# A nanobody against the recombination protein RecR

A tyrosine stood out on a helix of RecR, a recombination protein from a Bacteroidales bacterium. With a neighboring phenylalanine and several methionines and prolines, it marked the site addressed by a 115-residue nanobody.

Target sequence: MRFDNKSGKFLEDAIMQFSSLPGIGKKTALRFALHLLRRPETEVENFANSILSLKKDTKFCTVCNNISDNELCSLCSDKTRDFSKICIVEGIHDIMALESTSQYNGLYHVLGGVISPMEGISPSDLNLANLFTRLDQGNIQEVIFALPATMEGDTTNYFINRKIENKNIEITVLARGVAIGDELQYTDEITLGQSIINRKPFTK

Starting nanobody: QVQLQESGGGLVQAGGSLRLSCAVSGITVRNAMMYWYRQAPGKQRELVAIILGADYTNYADSAKGRFTISRDNTKNTVYLQMDNLKPEDTAVYYCNAAYGTSSYWGQGTQVTVSS

In silico complex, binder last:
Amino acid sequence: MRFDNKSGKFLEDAIMQFSSLPGIGKKTALRFALHLLRRPETEVENFANSILSLKKDTKFCTVCNNISDNELCSLCSDKTRDFSKICIVEGIHDIMALESTSQYNGLYHVLGGVISPMEGISPSDLNLANLFTRLDQGNIQEVIFALPATMEGDTTNYFINRKIENKNIEITVLARGVAIGDELQYTDEITLGQSIINRKPFTK
Amino acid sequence: QVQLQESGGGLVQAGGSLRLSCAVSGITVRNAMMYWYRQAPGKQRELVAIILGADYTNYADSAKGRFTISRDNTKNTVYLQMDNLKPEDTAVYYCNAAYGTSSYWGQGTQVTVSS
């Protein structure tokens, strides 16, 4: 029993799984695994079930692709918001960053990435078809680009612009103050808030 | 079917110039998003230049002021003019076309810049 490879296997497997996460090395993974091993079994079950439920039960808004408990996310359901504006973001975490500024009261659209031949990401891999449907169906007056200020983000902006430039929609982009190449989630709250307040017309 | 063929690579002295060509068949370069990438030995492939639509171009910081992307719609060809070349520009250069929902790669052309 004390030399049982199955006992060593379970700890090793846990370390392998934790260390597969970004930024987690084997030393940190070992600390996590040993910590969980010492907790009551019911607490470990709750921890594991929460992770499973995240993957299995998380829904996405059918309109904007934000994380949602229901068919529509809480933002798309919020009648107090300005439904005439859509801010296009790369991911769900960008919504969280922009909301924390309290400087934006419009709606969002989550693309799920940017066009990147290097990463094998084409327009069909992004939430673009439902964006164009959404723009055709609504009374949208402004589209705000909040994608990363990178060549790939710029390419994605121009792709979208080419599809909608004749729809009588004002197209703007976040003002300079977010460093080139930075993700919105790593930009400080004050700087990010100023970028959306001072947004500029997107140049063709 | 879509095919991309790069040419114009070779050996050049530092400070020299090369013009790379990407001949495209199966789609029109006018309607595609066209890219130049490069991959140096032991490095990840990196984006160098973009040309979109009629006149939008953009460049990586390492290429700005030295490289110019252009296209000739009558020859269905995209070019990368590389001036004031440096040893760190040594790489295999790849052309990429994004058209509709698909993306196509060329086979690459070697550029070697000797000091």

All structures and binding outcomes here were predicted, and none was measured. Residues are numbered sequentially along each chain, not by an antibody scheme. Each mutant was compared with the parent sequence, the best design up to that point.

## 1. Isoleucine in place of Met33

The binder's Met33, in CDR1, lay against target Ile115 and Phe159. Taking on isoleucine brought a large predicted improvement in binding, and the edit was kept. Isoleucine retained both partners and added target Thr155, while binder Leu52 reached Phe159 and Arg162, and binder Tyr56 reached Thr155. The compact, nonpolar side chain probably let the surfaces settle closer.

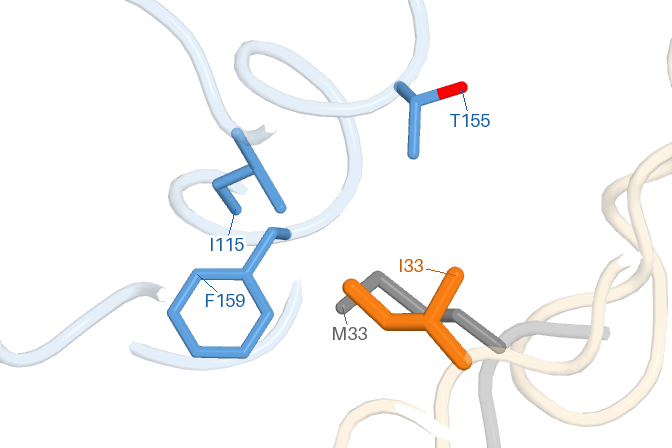
Isoleucine (orange) in place of Met33 (gray), with target Ile115, Thr155 and Phe159 (blue). Each close-up shows one of several predicted models, with close polar atoms joined by dashes; the text goes by what most predictions agree on, which may be fewer bonds.

## 2. Glutamate in place of Ile33

Ile33 touched target Ile115, Thr155 and Phe159. In predicted binding, the glutamate mutant was severely impaired. No reliable pose emerged, plausibly because burying a carboxylate in this largely nonpolar patch was costly.

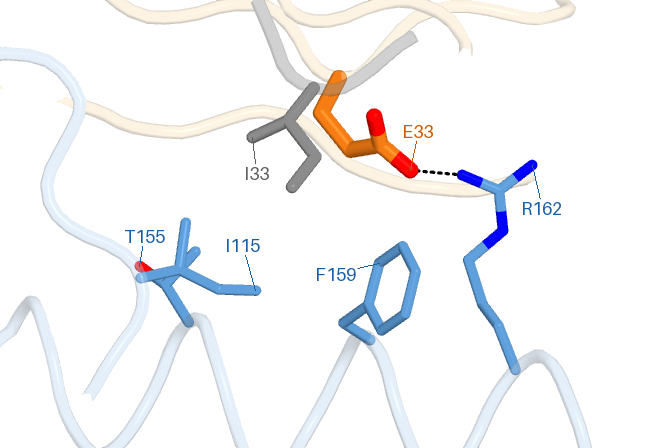
Glutamate in place of Ile33, with target Ile115, Thr155, Phe159 and Arg162.

## 3. Alanine in place of Tyr59

Tyr59, in CDR2, only grazed target Met151. After the edit, the binder was predicted to hold the target far more loosely than the parent sequence did. It could not be placed with confidence. So slight a contact did not explain the loss; the ring may have supported the nanobody's own structure.

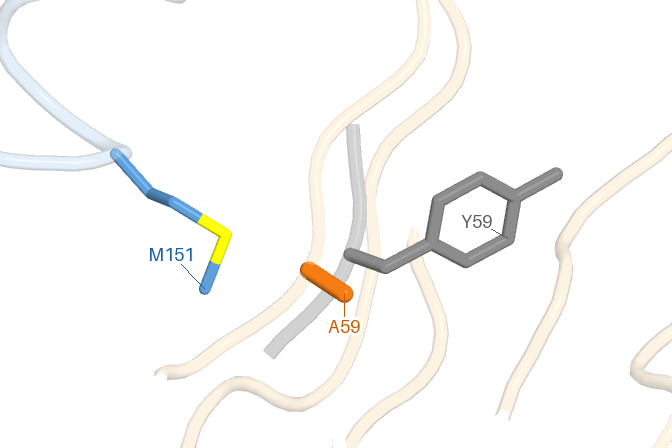
Alanine in place of Tyr59, with target Met151.

## 4. Phenylalanine in place of Tyr35, glycine in place of Asp55

Tyr35, in CDR1, rested on target Pro117. Asp55, in CDR2, formed a hydrogen bond to target Tyr158 and a salt bridge with Lys204. With both edits in place, the modelled target was engaged worse than by the parent sequence. Phenylalanine still met Pro117, but glycine had no lasting contact, and binder Thr101 lost its backbone hydrogen bond to target Ser122. Either edit could have been responsible.

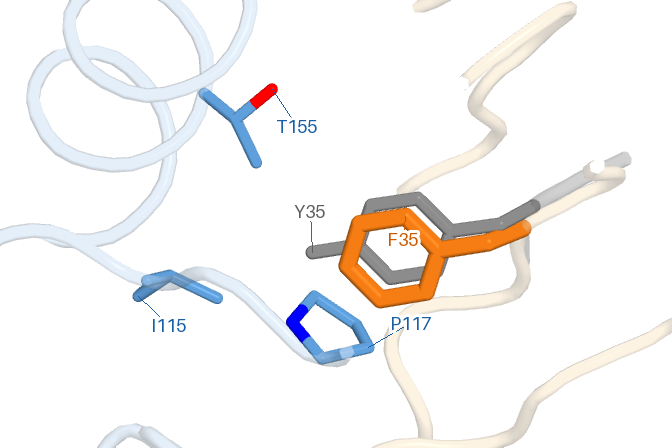
Phenylalanine in place of Tyr35, with target Ile115, Pro117 and Thr155.

## 5. Asparagine in place of Ile33, arginine in place of Ser103

Ile33 sat among target Ile115, Thr155 and Phe159, while Ser103, in CDR3, brushed Pro117. Taken together, the edits appeared to disfavor binding strongly in the prediction. The nanobody adopted a different pose, with Asn33 hydrogen-bonded to the backbone of target Thr62, and Arg103 to target Asn127 and the backbones of Ser124 and Leu126. These polar contacts apparently could not replace the original fit, though neither edit was isolated.

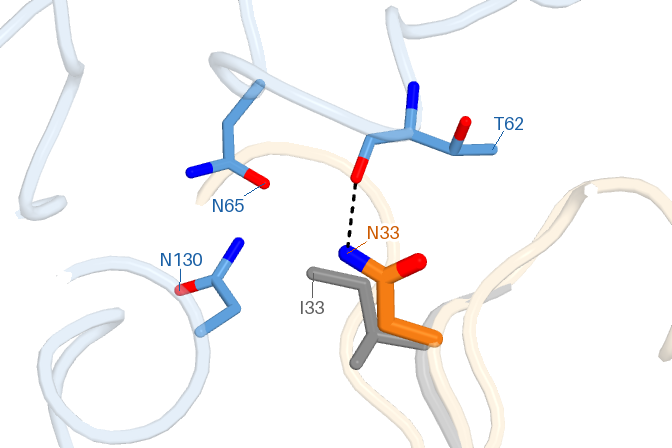
Asparagine in place of Ile33, with the old binder laid onto the new pose beside target Thr62, Asn65 and Asn130.

## 6. Aspartate in place of Tyr99

Tyr99, in CDR3, had no persistent contact with the target. Aspartate amounted to an upgrade in predicted binding and joined Ile33 in the parent sequence. It scarcely reached target Pro123, but neighboring Gly100 gained a backbone-to-backbone hydrogen bond with target Ser124, while Ile33 lost touch with Phe159. The benefit may have come indirectly, through the loop's conformation.

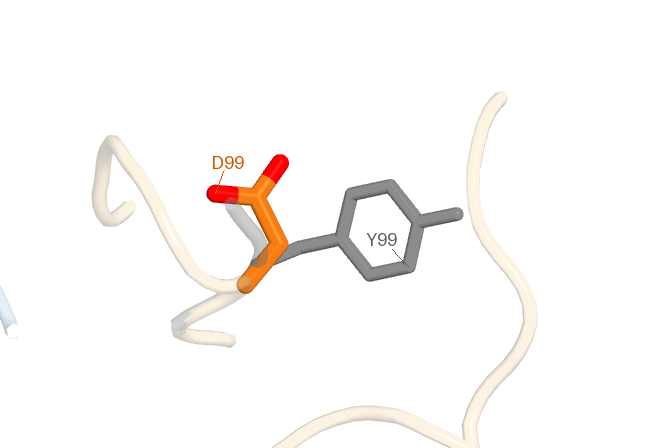
Aspartate in place of Tyr99, with no target residue near enough to draw.

## 7. Isoleucine in place of Asn58

Asn58, in CDR2, leaned on target Met151. The predicted result of adopting isoleucine was a loss of binding. The new side chain added target Asp154 and Thr155, and binder Tyr56 reached Lys204, but binder Ile50 and Tyr56 both stopped packing against Thr155. Isoleucine seemed to gain its contacts by crowding its neighbors.

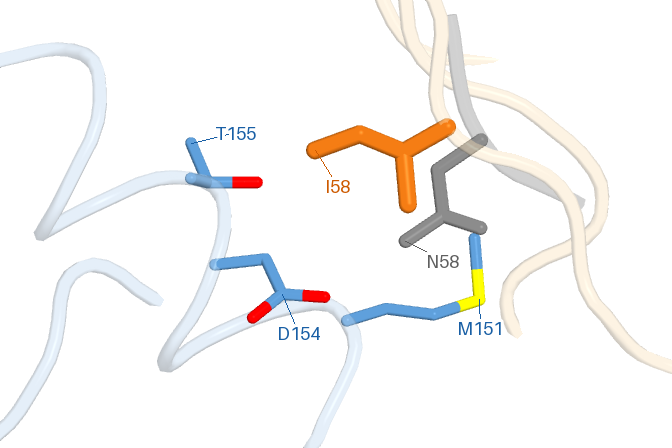
Isoleucine in place of Asn58, with target Met151, Asp154 and Thr155.

## 8. Serine in place of Arg30, phenylalanine in place of Leu52

Arg30, in CDR1, had no regular target partner, whereas Leu52, in CDR2, met target Tyr158, Phe159 and Arg162. In computed binding, the double mutant was improved, and both edits were carried forward. Ser30 also lacked a partner, Phe52 kept leucine's, and binder Tyr56 gained a hydrogen bond to target Thr155. A ring plausibly suited the aromatic and guanidinium groups there, but the credit could not be assigned to either edit alone.

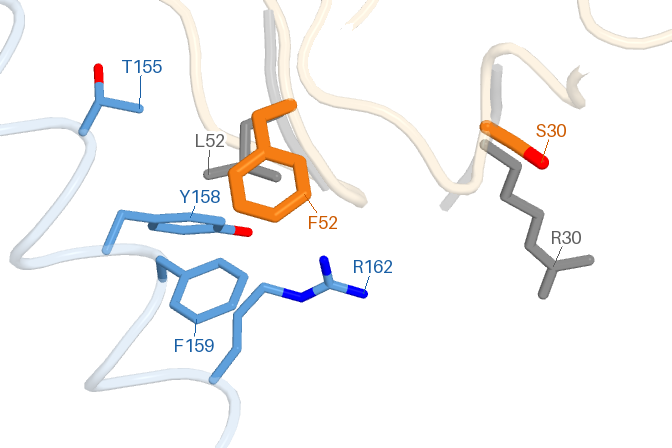
Phenylalanine in place of Leu52 and serine in place of Arg30, with target Thr155, Tyr158, Phe159 and Arg162.

## 9. Threonine in place of Tyr56

Tyr56, in CDR2, lay across target Asp154, Thr155 and Tyr158, hydrogen-bonding to the backbone and side chain of Thr155. After the edit, the binder was expected to grip far more loosely than the parent sequence. No dependable pose was found. Threonine offered a hydroxyl, but presumably lacked the ring's reach and surface.

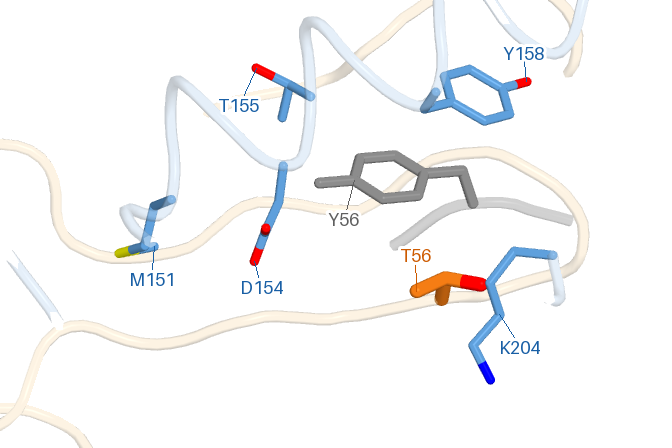
Threonine in place of Tyr56, with target Met151, Asp154, Thr155, Tyr158 and Lys204.

## 10. Isoleucine in place of Phe52

Phe52 nestled against target Tyr158, Phe159 and Arg162. With isoleucine in place, predicted engagement was much worse than by the parent sequence. Only Tyr158 remained a partner, and binder Ile50 and Tyr56 also lost contacts on the helix. Since leucine had reached Phe159 and Arg162, shape probably mattered beyond hydrophobicity.

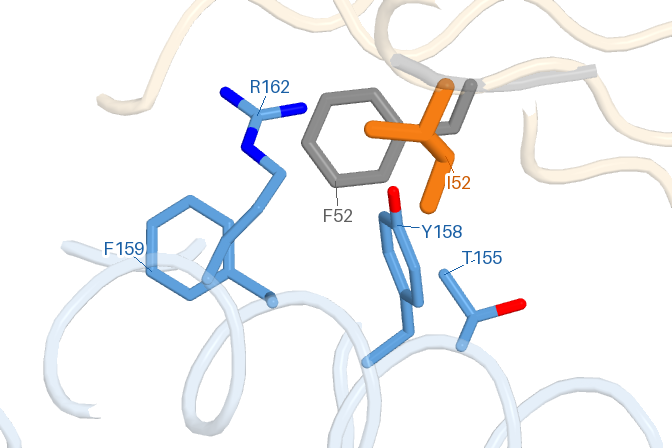
Isoleucine in place of Phe52, with target Thr155, Tyr158, Phe159 and Arg162.

## 11. Glutamate in place of Phe52

This edit removed the same ring from target Tyr158, Phe159 and Arg162. Taken on its own, glutamate appeared to disfavor modelled binding heavily. It touched Tyr158, hydrogen-bonded to the Phe159 backbone and formed a salt bridge with Arg162, while binder Thr101 gained a backbone hydrogen bond to target Ser124. Binder Tyr56, however, lost its hold on Thr155. The charge pair probably could not repay the lost packing and the cost of desolvation.

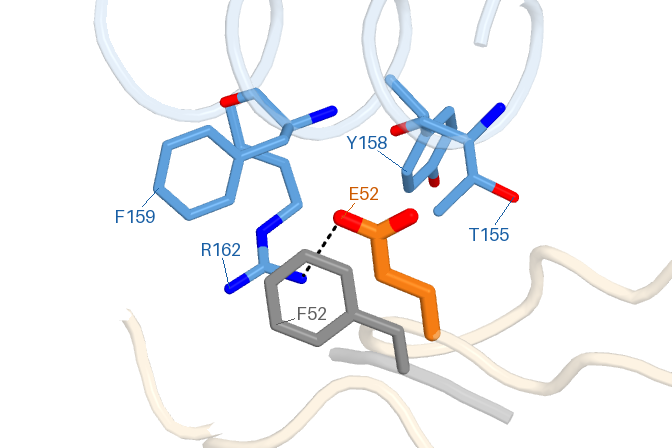
Glutamate in place of Phe52, with target Thr155, Tyr158, Phe159 and Arg162.

## 12. Leucine in place of Ile50, aspartate in place of Tyr56

Ile50, in CDR2, contacted target Met151 and Thr155, and Tyr56 covered Asp154, Thr155 and Tyr158. The pair was a steep downgrade in predicted binding and left the pose uncertain. Trading a ring for a negative charge near target Asp154 was a likely cause, although leucine may have contributed.

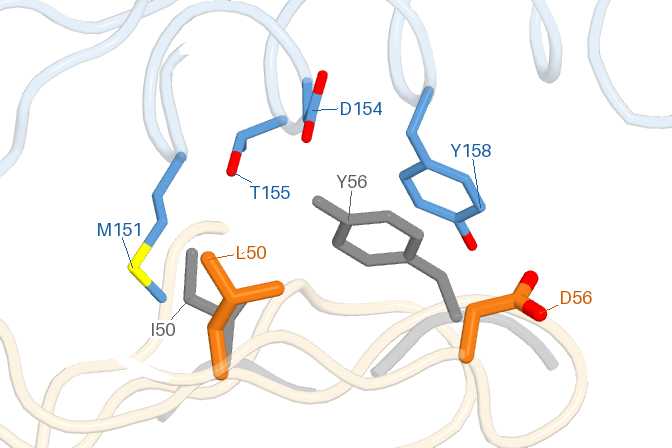
Aspartate in place of Tyr56 and leucine in place of Ile50, with target Met151, Asp154, Thr155 and Tyr158.

## 13. Asparagine in place of Tyr35

Tyr35 pressed against target Pro117. Taking on asparagine resulted in a large predicted loss of binding. The shorter side chain hardly reached the proline, and binder Ile50 and Tyr56 lost their packing with target Thr155 and Asp154, respectively. Proline packs well against aromatic faces, which a small amide probably could not imitate.

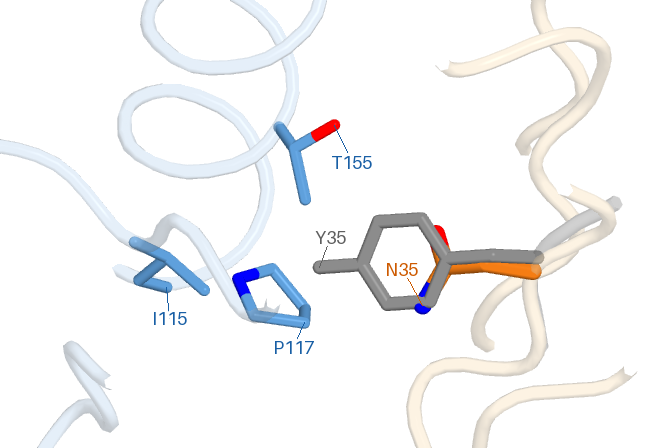
Asparagine in place of Tyr35, with target Ile115, Pro117 and Thr155.

## 14. Phenylalanine in place of Tyr35

This edit removed only the hydroxyl from the ring on target Pro117. In predicted binding, the mutant was essentially unchanged, and the parent sequence kept tyrosine. The proline contact survived, binder Leu47 gained target Glu152, and binder Thr101 lost its hydrogen bond to Ser122. The ring thus seemed to matter more than the hydroxyl. This also cast suspicion on Gly55 in the fourth mutant, although that had a different parent sequence.

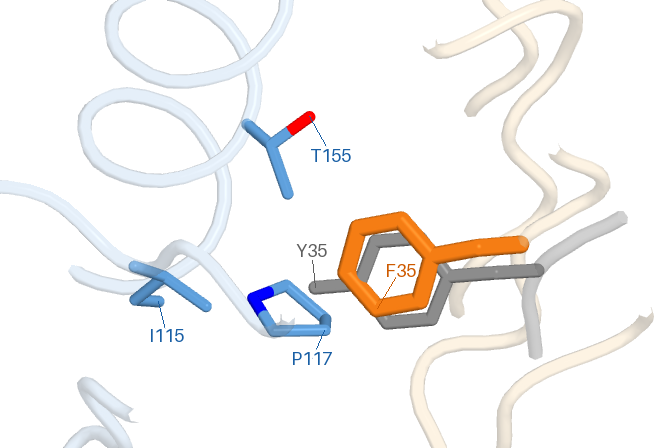
Phenylalanine in place of Tyr35, with target Ile115, Pro117 and Thr155.

## 15. Isoleucine in place of Tyr56

Tyr56 spanned target Asp154, Thr155 and Tyr158. After the edit, the binder's computed hold was far looser than that of the parent sequence. No trustworthy pose remained. Nonpolar bulk apparently could not stand in for a long, hydrogen-bonding aromatic side chain.

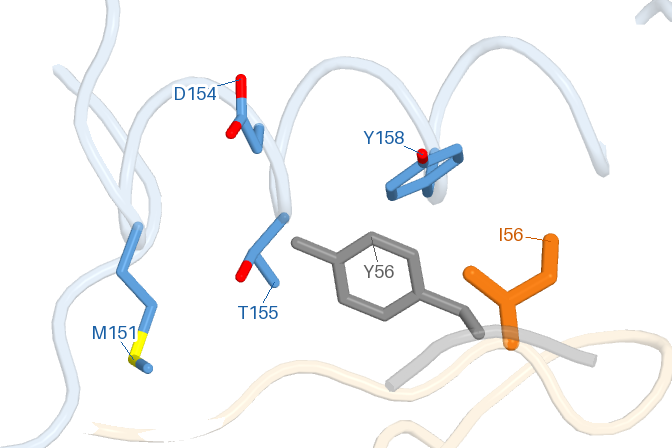
Isoleucine in place of Tyr56, with target Met151, Asp154, Thr155 and Tyr158.

## 16. Lysine in place of Ile33

Ile33 now touched target Ile115 and Thr155. With lysine in place, the target was predicted to be engaged far worse than by the parent sequence. As with glutamate, the pose was unresolved, suggesting that this patch tolerated neither charge.

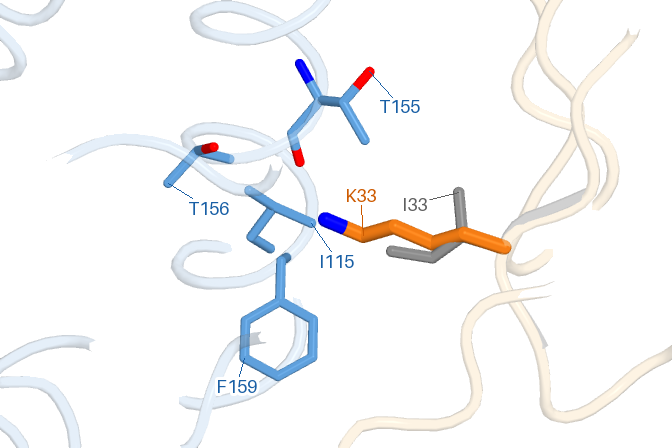
Lysine in place of Ile33, laid onto the earlier design's pose, with target Ile115, Thr155, Thr156 and Phe159.

## What RecR wanted from a binder

The best design was the eighth mutant, carrying Ser30, Ile33, Phe52 and Asp99. It was predicted to bind far better than the starting nanobody, with a confidently modelled interface.

Final sequence: QVQLQESGGGLVQAGGSLRLSCAVSGITVSNAIMYWYRQAPGKQRELVAIIFGADYTNYADSAKGRFTISRDNTKNTVYLQMDNLKPEDTAVYYCNAADGTSSYWGQGTQVTVSS

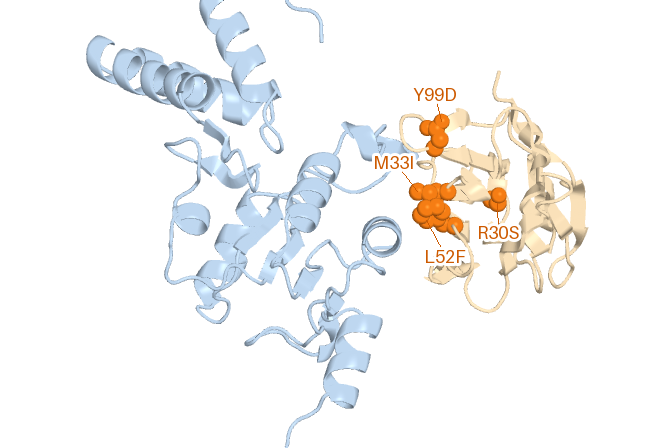
The final complex, with the target pale blue, the binder pale orange and the side chains changed from the start as orange spheres.

The predictions favored closely fitted nonpolar and aromatic side chains: isoleucine at binder position 33 against target Ile115 and Thr155, phenylalanine at 52 against Tyr158, Phe159 and Arg162, tyrosine at 56 bonded to Thr155, and either tyrosine or phenylalanine at 35 on Pro117. The binder's unedited Tyr37, Arg45 and Trp105 covered target Met118, while its CDR3 backbone bonded to Ser122 and Ser124, apparently helped by aspartate at 99.

They also favored retaining the binder's Asn58, Tyr59 and probably Asp55. They disfavored charge at 33 and the nonaromatic replacements tried at 35, 52 and 56, even one that offered a new salt bridge.